Client: How can a binder cover exposed aromatic rings while also satisfying the charges and backbone groups around them? That is the problem at this site on a GNAT-family acetyltransferase from Megamonas.

The target sequence is: MNIVYSQEKNFTAEALLDFFTKSGNPDAKYGEALVKAMNNSTVIHAWDKDADEIAALISVIDDGATTAYIRYLIVAPNYRGKGINDELIAQVKAKYADYPFVYAFAPDDFHASFFTKLGFNVIDNMKVLAR

The starting minibinder is: SALTPEEASQAHARLQELLEEVRQRNGLSEEQIEAAFDRLFDAIFDGYTEEEVLQVLDDFLRENGDEDDPEDQEDAAEMKRLLRQFTHTFEDWQ

A model of the two together, with the target as the first chain:
């Protein structure tokens, strides 16, 4: 296993959708809309050079200046337990170090602890609203 | 099965309570429990298997608990149930 990290978007639509499917992420069902979303996002991917495949990725929706939102952090099953997600988060933290607003959404305290262990803070008096 | 958001928050608080009971019963420091909590969640978030996560707990309890104490045994069993749920819930979330 030989993992390299890249921000270059040289993956095919097929490879991206296959990665989401094999990782069990239901957003694979959005097909070309997901591909468009990823092409319009900042994506850092972990590439297995030996297997020639995507091992993991983190995607960030950002405005290029002040605000970033971590949308996906996915590690394919065969690549888990190797510190890849920690490295992806570290690279996002470095890339957005000068941004005043870097957000992640967690559905509960357990998932929030993943981010707080990596230096994020909980915002206690705000609500997330969706339609 | 994966936990709902509310169940996951309750389970998170419950695990903290159980580790605190083990701490007080065995005379451990707050730092030792914080480290144990960190190791367990680091293993989950690194994508360790359920079996590997449970082994982290077993190693901690063997080193710091009392294997013959029924209360430590009861707390260990409950912590294992929670850790299995966390591991599955995190896999499902990714």
């Amino acid at each position: 296993m030989n993992i390299v990290y890249s921000q270059e978007k040289n993956f095919t639509a097929e490879a991206l959708l296959d990665f989401f499917t094999k990782s069990g992420n239901p957003d694979a069902k959005y097909g070309e809309a997901l591909v468009k979303a990823m092409n319009n996002s900042t994506v850092i991917h972990a590439w297995d050079k030996d297997a020639d495949e995507i091992a993991a990725l983190i995607s960030v929706i950002d405005d290029g200046a002040t605000t970033a939102y971590i949308r996906y952090l996915i590690v394919a099953p065969n690549y888990r337990g190797k510190g890849i997600n920690d490295e992806l988060i570290a690279q996002v933290k470095a890339k957005y170090a000068d941004y005043p607003f870097v957000y992640a959404f967690a559905p509960d305290d357990f998932h929030a602890s993943f981010f707080t262990k990596l230096g994020f803070n909980v915002i206690d008096n705000m609500k997330v609203l969706a339609r | 099965s994966a936990l709902t958001p509310e169940e996951a928050s309750q389970a998170h608080a419950r695990l903290q309570e159980l580790l605190e009971e083990v701490r007080q019963r065995n005379g451990l420091s707050e730092e030792q429990i914080e480290a144990a909590f960190d190791r367990l969640f680091d293993a989950i978030f690194d994508g360790y298997t359920e079996e590997e996560v449970l082994q982290v707990l077993d190693d901690f309890l063997r080193e710091n608990g009392d294997e013959d104490d029924p209360e430590d045994q009861e707390d260990a069993a409950e912590m294992k149930r929670l850790l299995r749920q966390f591991t599955h819930t995190f896999e499902d979330w990714q």

Consultant: Every structure and binding change here is computed, not measured, with outcomes reflecting how a predictive model rates each interface. The target offers a helical patch containing Phe110, His111, Phe114 and Phe115, flanked by Asp109 and Lys117, with a loop around Arg80 and Gly81 nearby. The binder meets it with helices 1, 2 and 4. Each design is made from and compared with the best so far, the reference.

Client: What happens with T4I+H12F+D38P+D42E?

Consultant: It ranks far lower and has no reliable bound arrangement. In the reference, binder Thr4 grazes target Asp108, binder His12 rests against target Asp109 and Phe110, and binder Asp38 and Asp42 form salt bridges with target Lys117. Proline removes a charge and may distort helix 2, though no single mutation can be blamed.

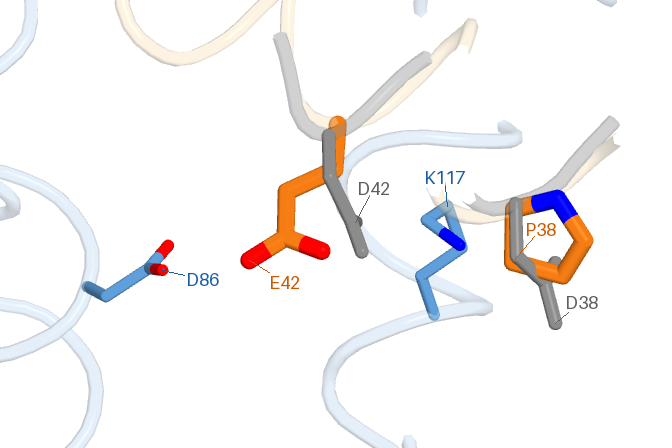
D42E and D38P, overlaid on the reference pose, near target Asp86 and Lys117, with old side chains gray, new ones orange and target residues blue. Only one of the repeated predictions is pictured each time, with dashes for its possible hydrogen bonds; the text goes by what most predictions agree on, which may be fewer bonds.

Client: What about F45S, in helix 2?

Consultant: It is predicted to weaken binding greatly. Binder Phe45 lies against target Phe110, Ser113, Phe114 and Lys117, while its backbone hydrogen-bonds to target Asn85. With serine, the binder cannot be placed confidently, probably because a small polar group leaves that broad surface uncovered.

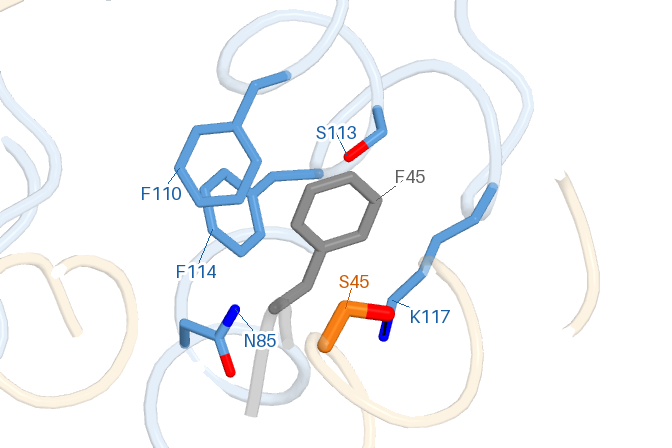
F45S beside target Asn85, Phe110, Ser113, Phe114 and Lys117.

Client: How does F41W+D42E+F45Q+F90M fare?

Consultant: It is a much poorer predicted binder, with no dependable docking. All the replaced phenylalanines touch target Phe110 in the reference, and binder Asp42 pairs with target Lys117. Polar glutamine at binder position 45 is a plausible cause, but the surrounding aromatic cluster changes too.

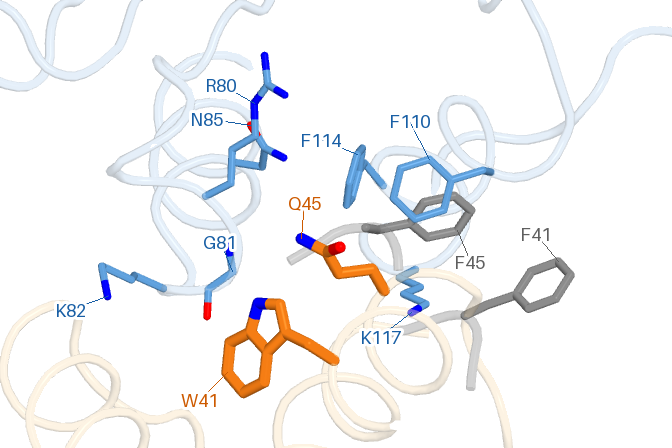
F45Q and F41W with target residues including Asn85, Phe110, Phe114 and Lys117.

Client: And F45L alone?

Consultant: This ranks far lower, again without a convincing complex. Leucine is hydrophobic, but shorter than phenylalanine and branched. Greasiness alone therefore seems insufficient: spanning target Phe110, Phe114 and Lys117 may take the reach and flat face of a ring.

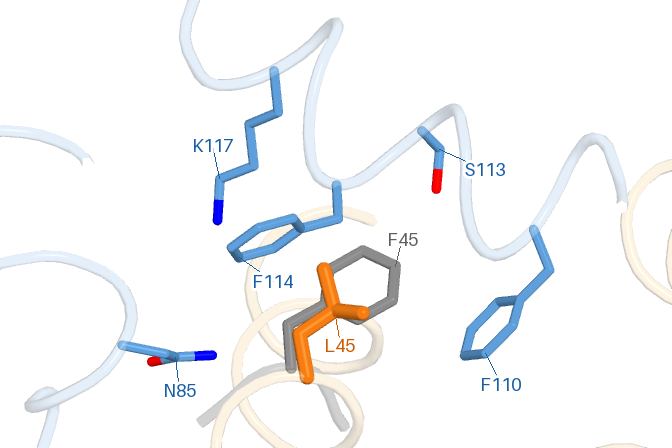
F45L beside target Asn85, Phe110, Ser113, Phe114 and Lys117.

Client: What does F90M do in helix 4?

Consultant: It is predicted to impair binding. Methionine still touches target Phe110, as the ring did, but binder Trp93 loses its contact with target Pro107. A flexible chain may support this end of the helix less well than a rigid ring.

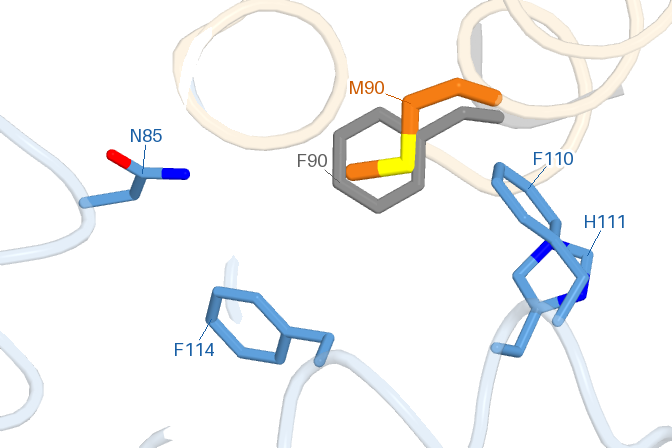
F90M near target Asn85, Phe110, His111 and Phe114.

Client: And Y48F, in the loop after helix 2?

Consultant: The ranking is about the same, so the reference stays. Binder Tyr48 rests on target Gly81, whereas phenylalanine only brushes it. The hydroxyl appears to contribute little.

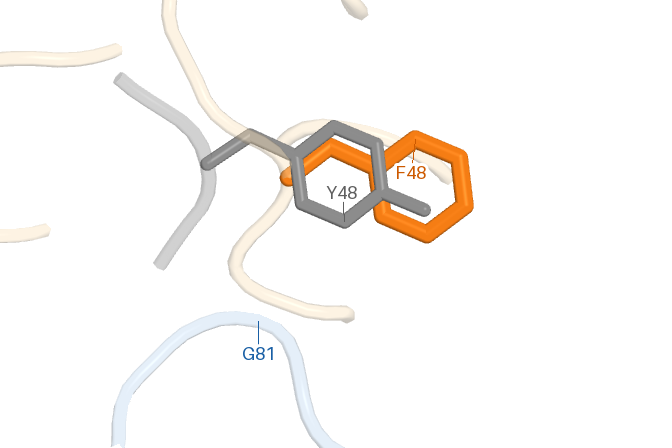
Y48F next to target Gly81.

Client: What comes of S9K+H12N+F86W+W93Y?

Consultant: Predicted binding falls sharply, and no trustworthy placement remains. In the reference, binder Ser9 hydrogen-bonds to the backbone of target Asp109, binder His12 and Phe86 touch target Phe110, and binder Trp93 covers target Pro107, His111 and Phe115. With helices 1 and 4 altered together, the cause cannot be isolated.

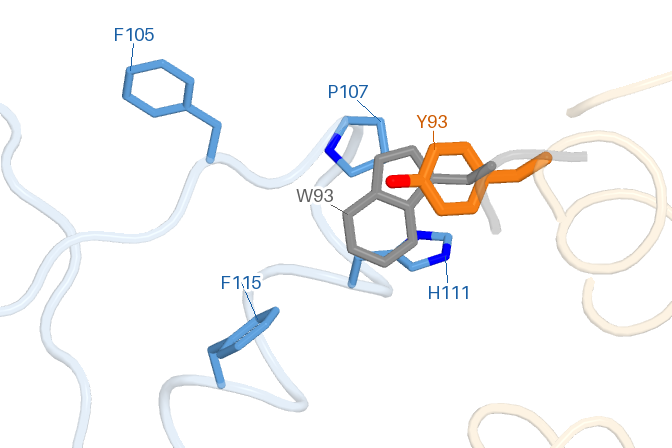
W93Y among target Phe105, Pro107, His111 and Phe115.

Client: What about F86L, in helix 4?

Consultant: It ranks higher and becomes the reference. Leucine keeps the contact with target Phe110, while binder Ala8 loses target Asp108 and binder Thr89 loses target Phe110. A smaller side chain may let the target's ring settle more comfortably, but the contacts alone do not explain the gain.

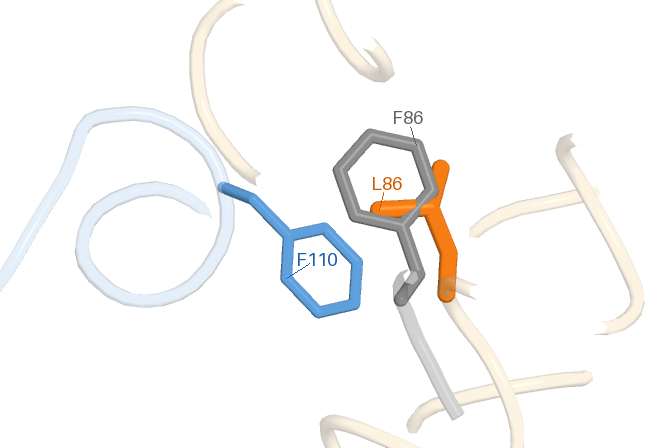
F86L beside target Phe110.

Client: How does A8F+D38L+F45M+L86F compare?

Consultant: It ranks far lower, with no credible bound pose. The design undoes the favorable binder Leu86, removes the charge that pairs binder Asp38 with target Lys117, and replaces the ring of binder Phe45. It also adds bulk where binder Ala8 now meets target Phe110. Any of these could contribute.

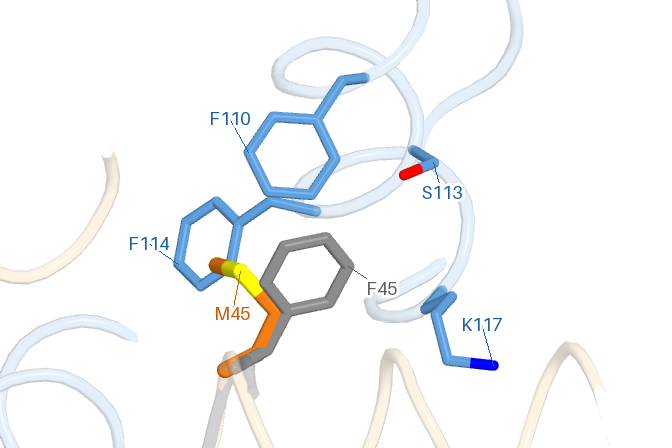
F45M, overlaid on the reference pose, near target Phe110, Ser113, Phe114 and Lys117.

Client: And F90W?

Consultant: This is predicted to strengthen binding, and it is carried forward with F86L. Binder Phe90 touches target Phe110 and Phe114 in the reference; tryptophan keeps both and reaches target His111. Binder Ala8 and Thr89 also regain target Asp108 and Phe110, respectively. Given the methionine result, this position seems to reward a broad aromatic surface.

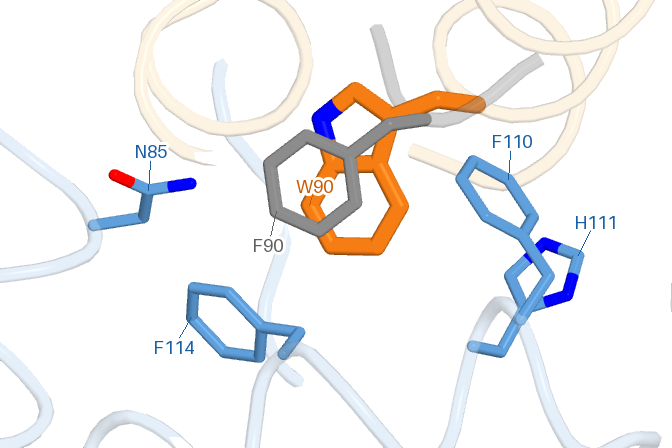
F90W near target Asn85, Phe110, His111 and Phe114.

Client: What happens with P5A+A8E+F45I+E91D?

Consultant: It is a far poorer predicted binder, and its placement is uncertain. In the reference, binder Pro5 touches target Pro107, and the backbone of binder Glu91 hydrogen-bonds to target Arg80. The new binder Glu8 might repel target Asp108, and binder Ile45 may cover the aromatic patch poorly, but these effects are not separated.

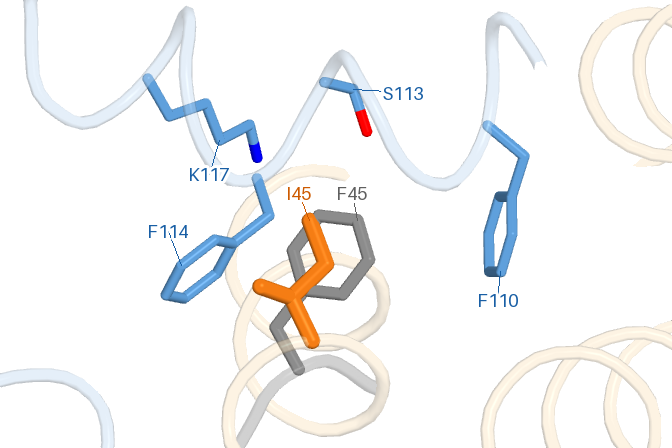
F45I beside target Phe110, Ser113, Phe114 and Lys117.

Client: What about Q16K, in helix 1?

Consultant: Predicted binding is essentially unchanged, and the mutation is not kept. Neither glutamine nor lysine makes a lasting target contact here, so the added charge has no evident partner.

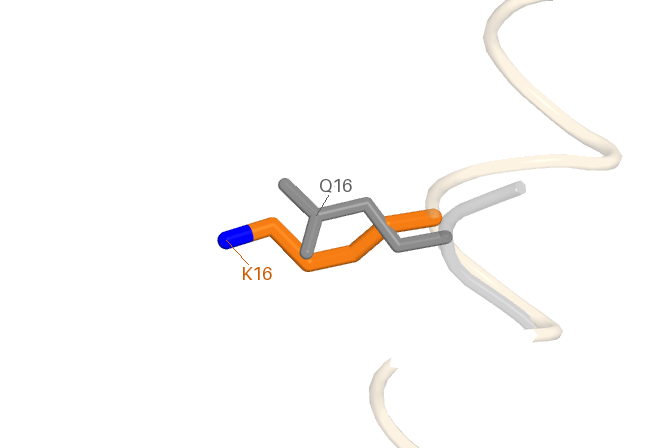
Q16K, with no target residue close enough to draw.

Client: And D75A, in helix 4?

Consultant: It ranks level with the reference, which stays. Binder position 75 lies away from the interface, and neither side chain engages the target steadily.

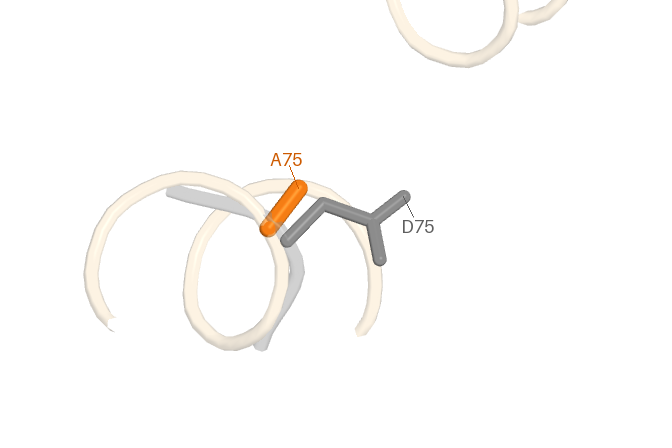
D75A, with no target residue near enough to show.

Client: How does S9T+H12Y+A36G+E91N fare?

Consultant: It is predicted to improve binding and becomes the reference. Binder His12 touches only target Phe110 in the preceding reference, while tyrosine also reaches target Asp109 and Ser113. Binder Thr9 preserves serine's hydrogen bond to the backbone of target Asp109. Binder Asn91 keeps the backbone bond to target Arg80 and adds packing against it, while binder position 36 stays out of contact.

Elsewhere, binder Asp46 gains a hydrogen bond to the backbone of target Gly83, and binder Thr89 leaves target Phe110. Tyrosine's wider coverage is an attractive explanation, but the gain belongs to the whole set.

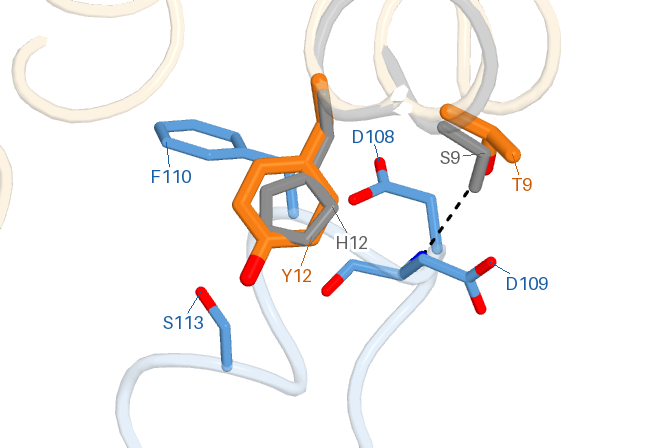
H12Y and S9T beside target Asp108, Asp109, Phe110 and Ser113.

Client: What does H88E do?

Consultant: The ranking hardly moves, so the reference holds. Although binder position 88 shares helix 4 with interface residues, neither histidine nor glutamate makes steady contact with the target.

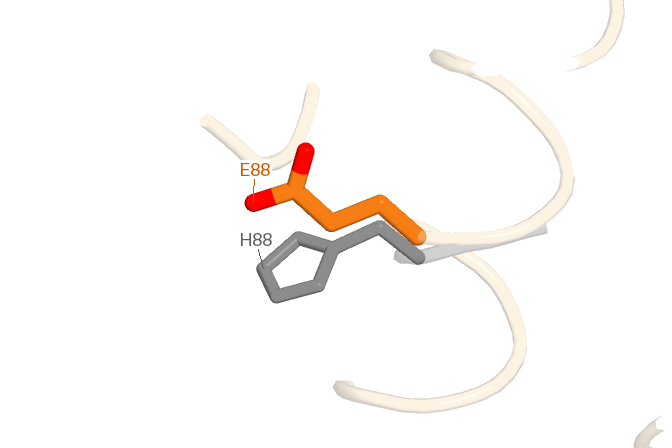
H88E, with no target residue within drawing distance.

Client: And F41L+D42M+F45L+L86M?

Consultant: This is predicted to weaken binding greatly. Binder Leu41 keeps target Phe110 but loses Lys117. Binder Leu45 retains the backbone bond to target Asn85, yet its packing shrinks to target Phe114 alone. Binder Met42 trades a salt bridge with target Lys117 for simple contact, and binder Met86 still meets target Phe110.

New packing of binder Asp38 on target Lys117 and a hydrogen bond from binder Gln94 to the backbone of target Val75 do not compensate. The thinner coverage suggests why rings suit helix 2.

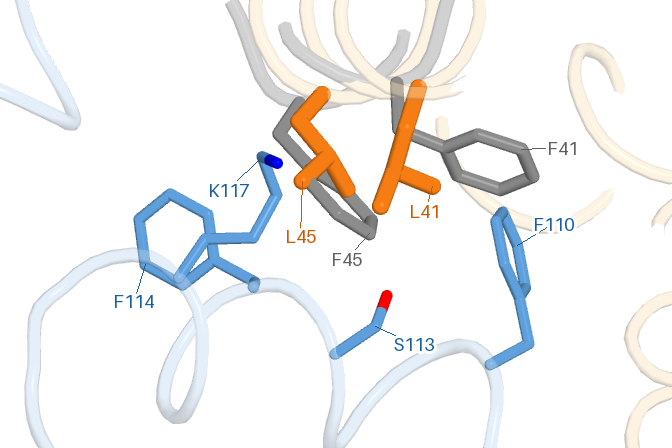
F45L and F41L near target Phe110, Ser113, Phe114 and Lys117.

Client: What comes of P5R+F45H+N91Q+Q94I?

Consultant: It ranks lower. Binder His45 retains target Asn85, Phe114 and Lys117 but loses Phe110 and Ser113, so a smaller, polar ring may be only a partial substitute. Binder Arg5 still touches target Pro107. Target Arg80 hydrogen-bonds with binder Gln91 and rests against binder Ile94, where glutamine only grazed it.

Binder Thr89 regains target Phe110, but binder Ala8 loses target Asp108, and binder Thr9 loses its hydrogen bond to target Asp109. The decline may have several sources.

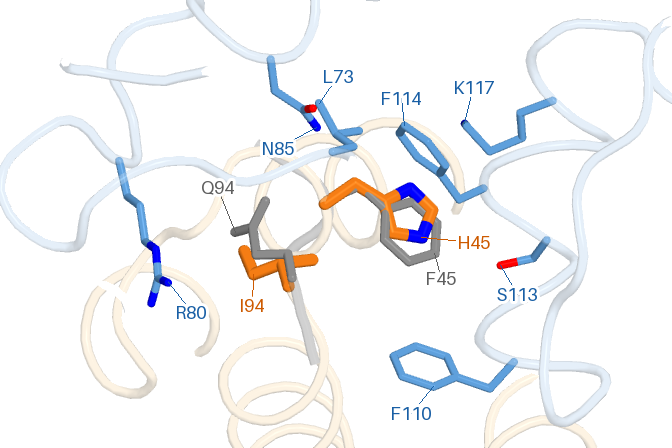
F45H and Q94I with target residues including Arg80, Asn85, Phe110, Phe114 and Lys117.

Client: How about P5N+D38W+F41E+G47E?

Consultant: It is a poorer predicted binder. Binder Glu47 forms a salt bridge with target Arg80, which the loop glycine only skimmed, but binder Trp38 gives up the salt bridge to target Lys117 for packing. Binder Glu41 hydrogen-bonds to target Ser113 and keeps Lys117 while leaving Phe110. Binder Asn5 retains target Pro107, and binder Ala8 loses target Asp108. The new polar contacts apparently do not repay the losses.

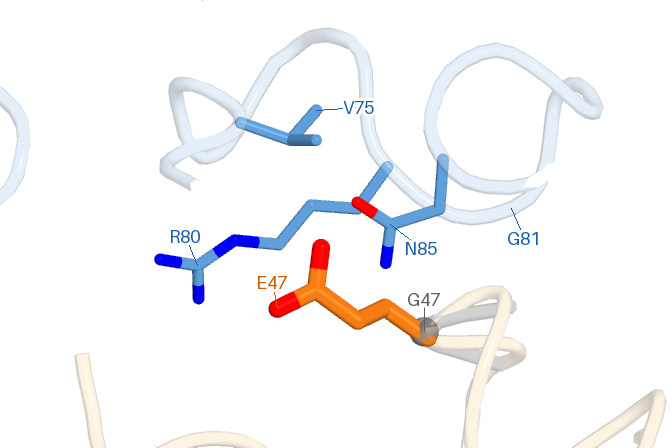
G47E near target Val75, Arg80, Gly81 and Asn85.

Client: What does D75A do on the current reference?

Consultant: It again ranks about the same and is not kept. Neither side chain holds a target contact. Binder Gln94 gains a hydrogen bond to target Asn85, without an evident benefit.

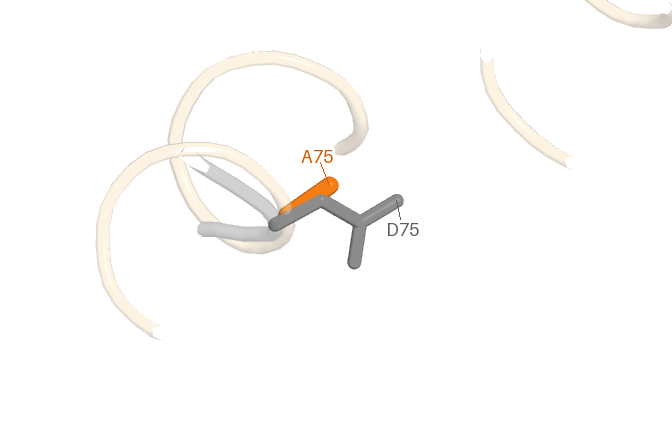
D75A, with no target residue close enough to appear.

Client: Which design is best overall, and what does this target want from a binder?

Consultant: The best carries S9T+H12Y+A36G+F86L+F90W+E91N. It ranks far higher than the start and has a confidently predicted interface.

Its sequence is: SALTPEEATQAYARLQELLEEVRQRNGLSEEQIEAGFDRLFDAIFDGYTEEEVLQVLDDFLRENGDEDDPEDQEDAAEMKRLLRQLTHTWNDWQ

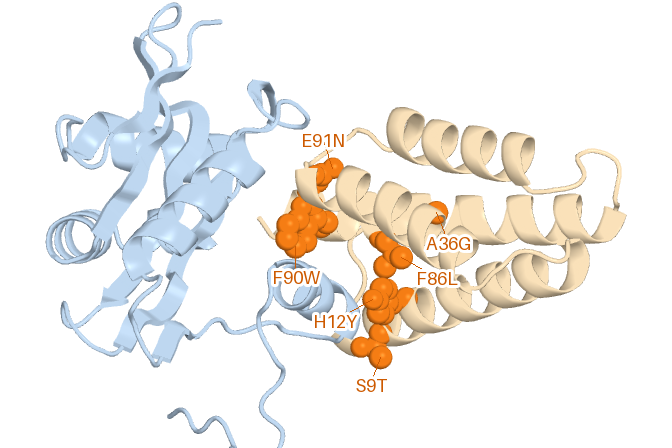
The whole final complex, with the target pale blue, the binder pale orange and side chains that differ from the start as orange spheres.

Consultant: The predictions favor a hydrophobic enclosure for target Phe110 that extends over Phe114. On the binder, single mutations support phenylalanine at 45, broad tryptophan at 90 and compact leucine at 86, so the preferred size depends on the position. Binder Ala8, Tyr12, Phe41 and Ile44 complete the enclosure, and binder Trp93 covers target Pro107, His111 and Phe115, though their individual contributions are not isolated.

Around the rim, the favored design pairs binder Asp38 and Asp42 with target Lys117. Binder Thr9 and Asp46 hydrogen-bond to the target's backbone, and binder Asn91 meets target Arg80.

The predictions argue against smaller, polar or aliphatic replacements for binder Phe45 and against methionine at 90. More tentatively, they disfavor proline within helix 2 and trading aromatic coverage for polar contacts. Changing charges away from the interface makes little difference; what they favor is a close fit around the target's rings with the polar rim kept paired.